# Designing a Minibinder Against a YqcC Family Protein, One Mutant at a Time

Target, a YqcC family protein from Thalassomonas (possibly one domain of it): MNTRLHQKTSTLLSRLTTELKHQQLWQLSAVPAKALQSSQPFCCDTLTFEQWLQFVFIPKLGQMAEQKLPLPTNMALCPMAEEAFKHRGQAVAELVDIIGDLDELLSGKRAQTLFVKSS

Starting binder, 84 residues: MEREDRREYLKQILEAMANMLYEFGDPDAENVIRFLEEAIRRLERGEDVAEPIEEYLREVKPYGRGIAFQMIRYLVRLVRRLEQ

The two are predicted to dock like this:
């Protein structure tokens, strides 16, 4: 049985995918498999933030929403989006807003500092 | 922002980042998760975390890239702003 939360999550993920494509941050090629087997001593991720969204976050959260699995209730994706994309300026305002919407939907909080609309 | 509010805000960000790495990170994120969890424990004890976070960035900078590196960079900027 679908819940409103799962449906809203799927809708936001579709908006996120569309906006990543609009910003030319969605790549058509796969990431090289060996990039994840880097010899880096600190075991840090090798994916850029936009690659992580495309190949890890969106597919996994989308599957969880579609299969009505428990969704994360604590996340702060927006700070990472701001750090990764702030050099693009106002052009990514909608992208950051979508990510902030997703944080707010799932965790009840929005840690957004860029492109915040005055109310 | 008052000092207690700043510590609680910082703790909330650390908890969310650790959870995201736990839920969505690859196996290579485990060291970053442990660092974030220790920082949270220091905050719970009323200890400062700015220096440990800045030191961790210096340790990972030559080798780091991707989402975990972006998290630590953001955390350094955040703690510097909260100390201002």
């Amino acid at each position: 049985m679908n819940t409103r939360l799962h449906q809203k999550t799927s809708t936001l993920l579709s908006r996120l995918t569309t906006e990543l494509k609009h910003q030319q941050l969605w790549q058509l090629s796969a990431v090289p498999a060996k990039a994840l087997q880097s010899s880096q001593p600190f075991c840090c991720d090798t994916l850029t933030f936009e690659q992580w969204l495309q190949f890890v976050f969106i597919p996994k959260l989308g599957q969880m929403a579609e299969q009505k699995l428990p969704l994360p209730t604590n996340m702060a994706l927006c700070p990472m989006a701001e750090e990764a994309f702030k050099h693009r300026g106002q052009a990514v305002a909608e992208l950051v807003d979508i990510i902030g919407d997703l944080d707010e939907l799932l965790s009840g909080k929005r840690a957004q500092t860029l492109f915040v609309k005055s109310s | 922002m008052e000092r207690e509010d700043r510590r609680e805000y910082l703790k909330q960000i650390l908890e969310a980042m650790a959870n995201m790495l736990y839920e969505f990170g690859d196996p290579d994120a485990e060291n970053v998760i442990r660092f974030l969890e220790e920082a949270i424990r220091r905050l719970e004890r009323g200890e400062d975390v700015a220096e440990p976070i800045e030191e961790y960035l210096r340790e990972v900078k030559p080798y780091g890239r991707g989402i975990a590196f972006q998290m630590i960079r953001y955390l350094v900027r955040l703690v510097r702003r909260l100390e201002q």

The site on the target joins helices to loops. Trp52, Phe57, Leu61 and Met80 give it a greasy core, a loop from Ser38 to Leu47 borders it, and Glu83 and Lys86 add charge. The starting binder met it mostly with its first and last helices. Binder Phe24 lay among target Trp52, Phe57, Lys60, Leu61 and Pro72, while binder Arg73 and Arg77 each formed a salt bridge with target Glu83.

Everything here, structures and outcomes alike, is a structural model's prediction: plausible, but not tested in the lab. Each mutant was built on the best design so far, and its swaps were kept only if it was predicted to improve on that design.

## 1. Ala16Glu and Arg77Glu

Ala16, on the binder's first helix, sat against target Asn74, Met75 and Ala76. Arg77, on the last helix, held its salt bridge with target Glu83, with Lys86 close by. Both positions became glutamate.

The mutant was much less likely to bind, by the model, which could not place it on the target with any confidence. Glu77 would probably have repelled target Glu83, but the two swaps were not separated.

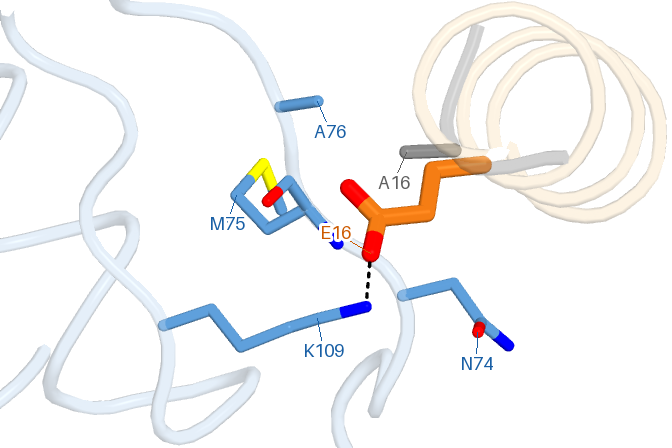
Close-up of Ala16Glu, with the old side chain in gray, the new one in orange and target residues Asn74, Met75, Ala76 and Lys109 in blue. Only one of the repeated predictions is pictured each time, with dashes for its possible hydrogen bonds; the description keeps to bonds found in a majority of the models.

## 2. Phe24Asn and Arg77Asn

This mutant put asparagine at two contact positions: Phe24, in the greasy pocket around target Trp52 and Phe57, and Arg77, the partner of target Glu83.

It underperformed the best design so far by a wide margin in silico, again without a trustworthy pose. A small polar side chain likely suits that pocket poorly, and asparagine has no charge to offer Glu83. The blame can't be divided between them.

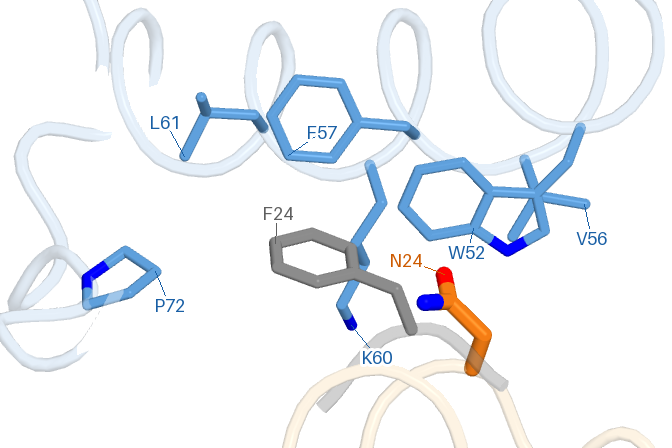
Close-up of Phe24Asn, with target residues Trp52, Val56, Phe57, Lys60, Leu61 and Pro72.

## 3. Glu15Asp and Met20Phe

Glu15 only grazed target Asn74. Met20, one helical turn along, was buried against target Met75, Ala76, Leu77 and Met80. The swaps shortened the first and made the second aromatic.

The pair was predicted to be strongly deleterious, and no reliable pose emerged. Phenylalanine is stiffer than methionine and may not have fitted the same space, though the mutant doesn't isolate that swap.

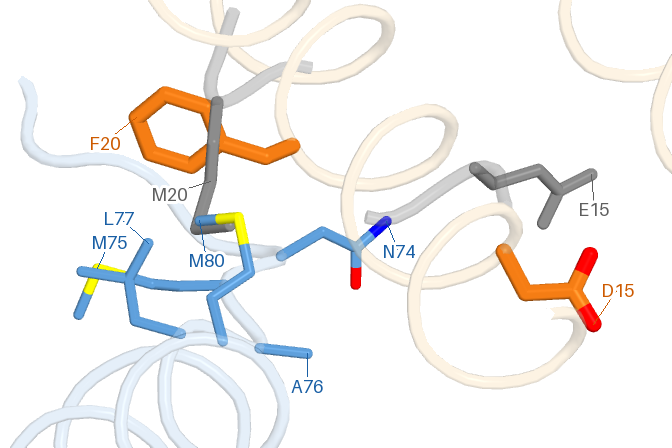
Close-up of Met20Phe and Glu15Asp, with target residues Asn74, Met75, Ala76, Leu77 and Met80.

## 4. Tyr63Ile and Ala68Phe

Tyr63, in a binder loop, rested on target Phe42. Ala68, on the last helix, just brushed target Cys44. One swap removed an aromatic ring and the other added one.

The mutant was predicted to weaken binding. Phe68 did reach target Phe42, Cys44 and Met80, but Ile63 only skimmed Asp45, the binder shifted, and Arg73 lost its salt bridge with Glu83. The large new ring may have forced that shift.

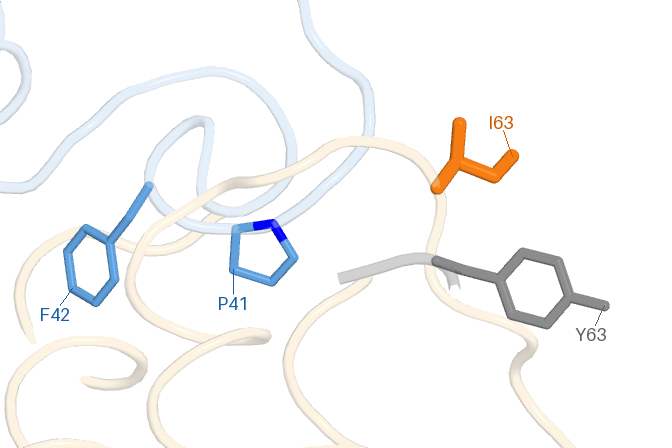
Close-up of Tyr63Ile, with target residues Pro41 and Phe42.

## 5. Phe24Tyr and Asp28Ser

Phe24 returned to the test, this time becoming tyrosine, which keeps the ring and adds a hydroxyl. Asp28, in a loop and lightly touching target Phe42, became serine.

The mutant was less likely to bind, by the model. That came despite new hydrogen bonds: from Tyr24's backbone to target Trp52, from Ser28 to the backbone of Cys43, and from binder Asn31 to the backbone of Pro41. Tyr24 kept Trp52, Phe57 and Lys60 but lost Leu61 and Pro72, perhaps because its polar hydroxyl was unwelcome in a greasy pocket.

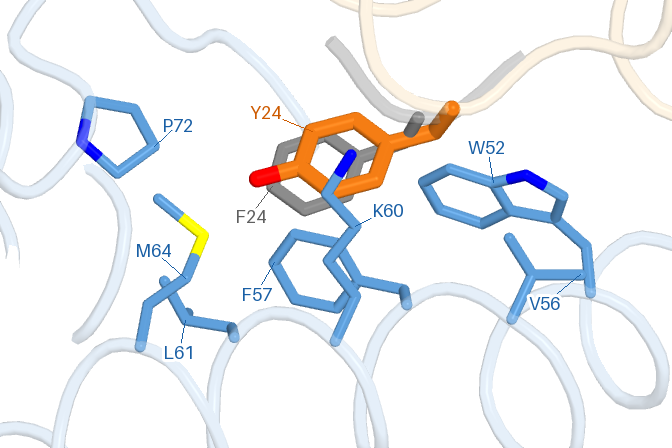
Close-up of Phe24Tyr, with target residues Trp52, Val56, Phe57, Lys60, Leu61, Met64 and Pro72.

## 6. Arg77Tyr

Here Arg77 changed alone, trading its salt bridge with target Glu83 for an aromatic ring.

The swap was predicted to be deleterious, and the model gave no dependable position for Tyr77. The likely reason is the loss of a positive charge facing Glu83.

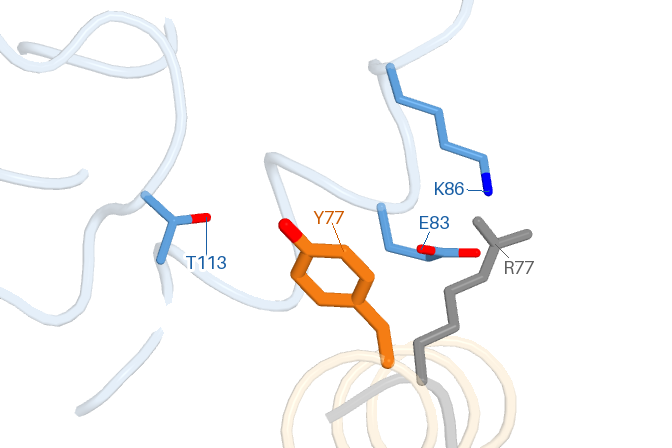
Close-up of Arg77Tyr, with target residues Glu83, Lys86 and Thr113.

## 7. Asp28Asn

Asp28 lightly touched target Phe42. Asparagine is nearly the same size but uncharged.

The swap was predicted to be neutral, so the best design so far stayed unchanged. Asn28 made only glancing contact with target Ser38, Ser39, Gln40 and Cys43, which suggests that the negative charge mattered little here.

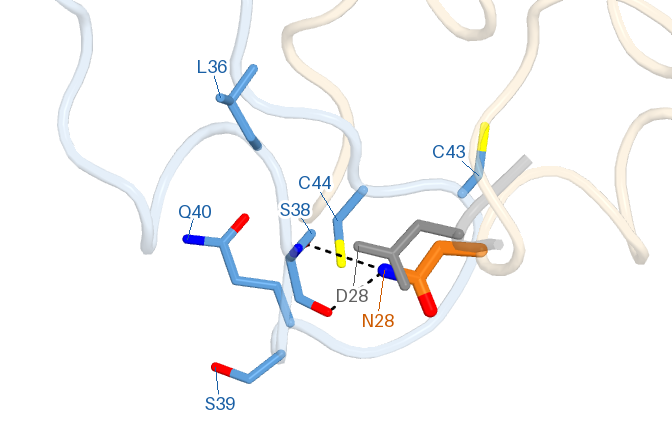
Close-up of Asp28Asn, with target residues Leu36, Ser38, Ser39, Gln40, Cys43 and Cys44.

## 8. Glu15Leu and Glu59Arg

Glu15 grazed target Asn74, and Glu59, on the third helix, had no steady contact with the target. The swaps removed one negative charge and reversed the other.

In silico, the mutant performed about as well as the best design so far, and was not adopted. Leu15 still just grazed Asn74, and Arg59 skimmed Phe42. Binder Asp28 picked up a hydrogen bond to target Ser38, with no visible gain overall. Both positions probably sit too far out to count for much.

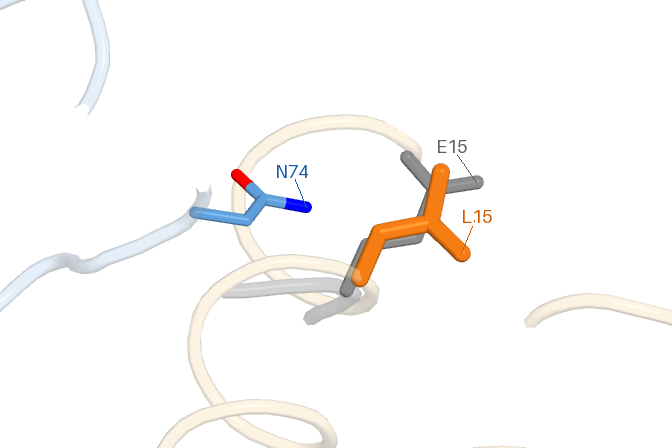
Close-up of Glu15Leu, with target residue Asn74.

## 9. Met20Gly

Met20 changed by itself this time, its long side chain against target Met75, Ala76, Leu77 and Met80 cut away entirely.

The swap was predicted to weaken binding severely, and the pose was lost. Glycine has no side chain to fill the greasy space that methionine occupied.

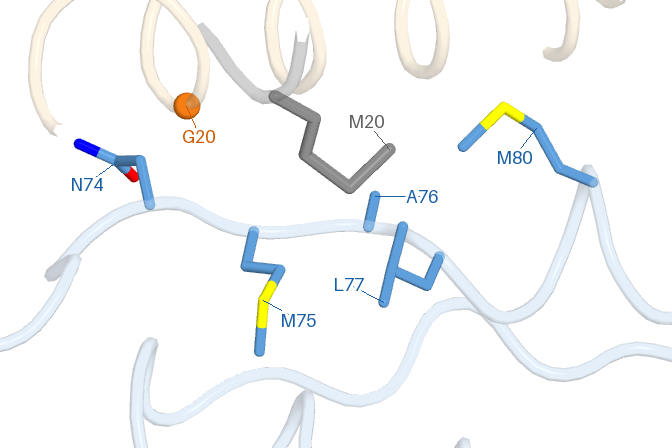
Close-up of Met20Gly, with target residues Asn74, Met75, Ala76, Leu77 and Met80.

## 10. Ala29Arg

Ala29, on the second helix, had no steady contact with the target. Arginine brought length and a positive charge.

The model called it neutral, and the swap was not kept. Arg29 found no lasting partner either, which fits the lack of effect.

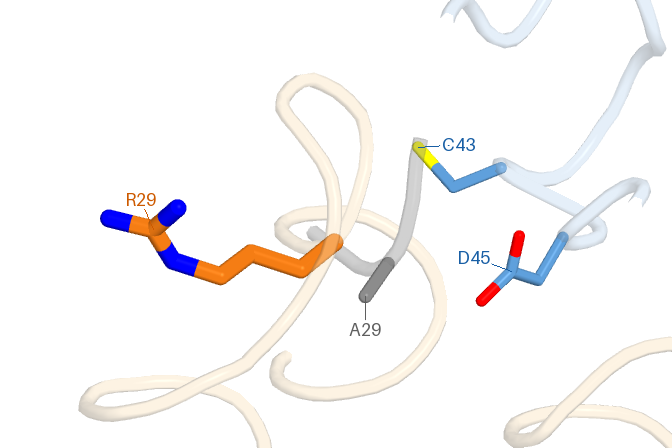
Close-up of Ala29Arg, with target residues Cys43 and Asp45.

## 11. Asp28Ile and Arg77Glu

Asp28, at the edge of the interface, became greasy, while Arg77 again took the opposite charge.

The mutant underperformed the best design so far in silico. Ile28 settled against target Ser38, Ser39 and Cys43, and binder Asn31 reached Phe42. Yet Glu77 touched nothing steadily, and the hydrogen bond from Glu23's backbone to target Lys60 disappeared. Like charges at Glu77 and target Glu83 are a plausible cause, though the swaps came together.

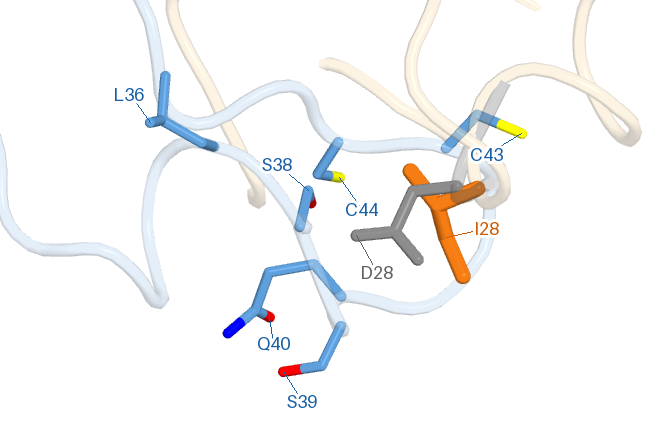
Close-up of Asp28Ile, with target residues Leu36, Ser38, Ser39, Gln40, Cys43 and Cys44.

## 12. Gln70Tyr

Gln70, on the last helix, lay against target Glu83. The swap replaced a polar chain with a larger aromatic one.

It was predicted to be beneficial and became the best design so far. Tyr70 kept Glu83 and added target Phe49 and Ala84, while binder Arg73 gained a hydrogen bond to the backbone of Glu83. The larger, aromatic side chain probably covered more of the greasy surface.

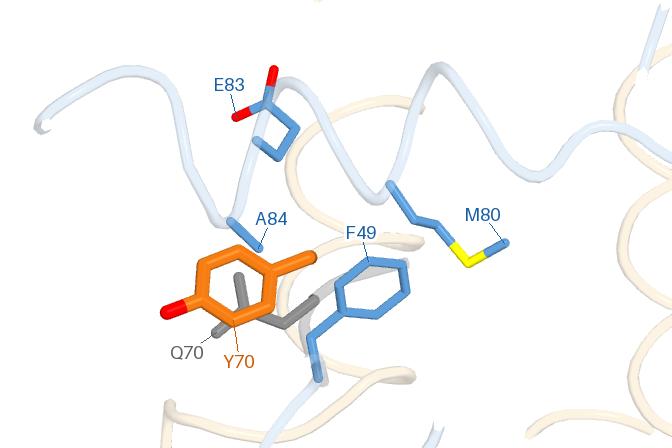
Close-up of Gln70Tyr, with target residues Phe49, Met80, Glu83 and Ala84.

## 13. Gly25Ser and Pro27Gly

With Tyr70 in place, two loop positions changed. Gly25 had no steady contact, and Pro27 sat against target Leu36 and Gln37.

This mutant was more likely to bind, by the model, and both swaps were carried forward. The contacts don't explain why: Ser25 only brushed target Trp52, and Gly27 gave up Pro27's contacts.

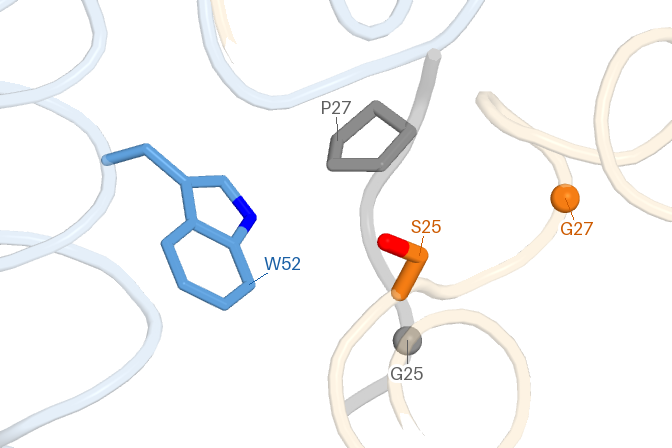
Close-up of Pro27Gly and Gly25Ser, with the old binder laid onto the new pose and target residue Trp52.

## 14. Arg65Leu

Arg65, in a loop, rested on target Thr48. Leucine removed its charge and shortened it.

The outcome was predicted to be neutral, so Arg65 stayed. Leu65 lightly touched target Leu47, Thr48 and Phe49, while binder Asp28 lost its contact with Ser38. The arginine's charge had no clear partner here, which may be why losing it cost little.

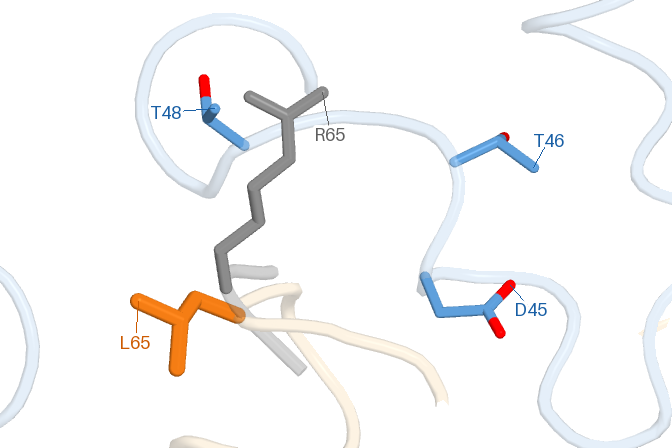
Close-up of Arg65Leu, with target residues Asp45, Thr46 and Thr48.

## 15. Ala16Leu and Phe69Glu

Ala16 lay against target Asn74 and Met75, and Phe69 grazed Asp45. One swap added greasy bulk, and the other put a negative charge near an aspartate.

The mutant was predicted to be strongly deleterious. Leu16 kept only Asn74, and Glu69 had no steady contact. Binder Met20 and Phe24 gained Ala76 and Met75, but Asn19 lost its hydrogen bond to the backbone of Asn74, and Arg73 lost both its hydrogen bond and its salt bridge with Glu83. Leucine's extra size may have disturbed a close fit, though Glu69 could share the blame.

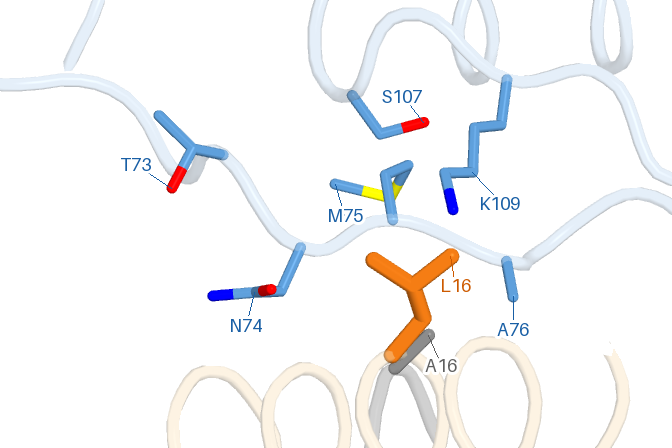
Close-up of Ala16Leu, with target residues Thr73, Asn74, Met75, Ala76, Ser107 and Lys109.

## 16. Tyr9Arg

Tyr9, on the first helix, lightly touched target Ala111. The swap exchanged its ring for a charged chain.

It was predicted to weaken binding. Arg9 had no steady contact, so even that light touch, probably better suited to a ring than to a charge, was gone.

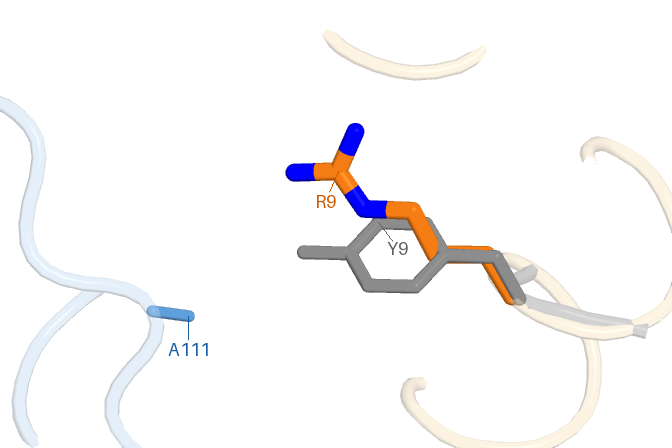
Close-up of Tyr9Arg, with target residue Ala111.

## 17. Ile67Ala and Ala68Leu

These neighbors on the last helix in effect traded bulk. Ile67 lay against target Cys44, Phe49, Trp52 and Met80, while Ala68 just brushed Cys44 and Asp45.

The mutant outperformed the best design so far by a large margin in silico, and both swaps were kept. The binder shifted: Ala67 met target Phe42, Phe49 and Trp52, and Leu68 met Pro41 and Cys44. Binder Leu21 gained Phe42, though Asn31 lost its hydrogen bond to the backbone of Pro41. Moving the greasy bulk by one position probably allowed a better fit, but the pair can't be split.

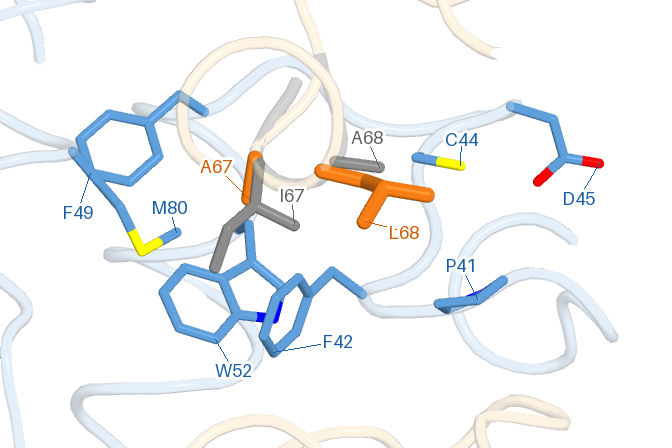
Close-up of Ile67Ala and Ala68Leu, with target residues Pro41, Phe42, Cys44, Asp45, Phe49, Trp52 and Met80.

## The best design

This last mutant was the overall best, combining Gln70Tyr, Gly25Ser, Pro27Gly, Ile67Ala and Ala68Leu. The model rated it far more likely to bind than the starting design.

Final binder: MEREDRREYLKQILEAMANMLYEFSDGDAENVIRFLEEAIRRLERGEDVAEPIEEYLREVKPYGRGALFYMIRYLVRLVRRLEQ

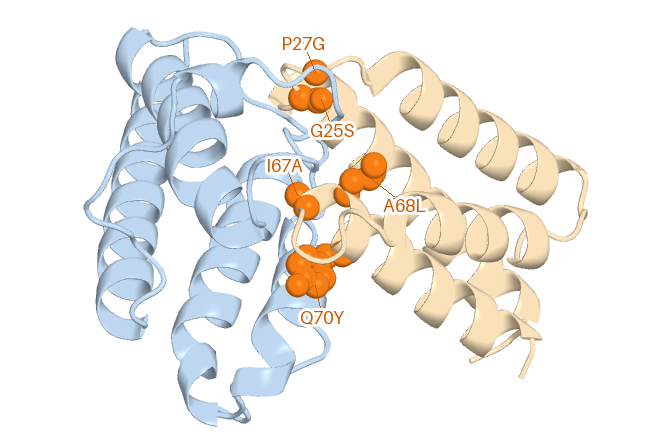
The whole final complex, with the target in pale blue, the binder in pale orange and the side chains that differ from the start as orange spheres.

## What this target wants from a binder

The predictions favor a greasy first helix. Position 20 wants methionine's long, flexible chain: glycine alone was very damaging, and phenylalanine failed in a pair. Position 24 seems to want phenylalanine for the pocket around target Trp52 and Phe57, since both polar replacements did worse, though each had a partner swap. Position 16 appears to favor small alanine, with the same caution.

On the last helix, position 77 wants a positive charge facing target Glu83. Tyrosine alone did worse there, and every mutant with glutamate or asparagine did too. Arg73 makes a similar salt bridge but was never swapped. Position 70 favors tyrosine, which reaches target Phe49. Small alanine at 67 with leucine at 68 was strongly favored as a pair.

Positions 28, 29 and 65 each tolerated a single swap, so they offer room for other needs. What to avoid, by these predictions, is negative charge near Glu83, polar groups in the Trp52 pocket, and lost or misfitted bulk around Met75 and Met80.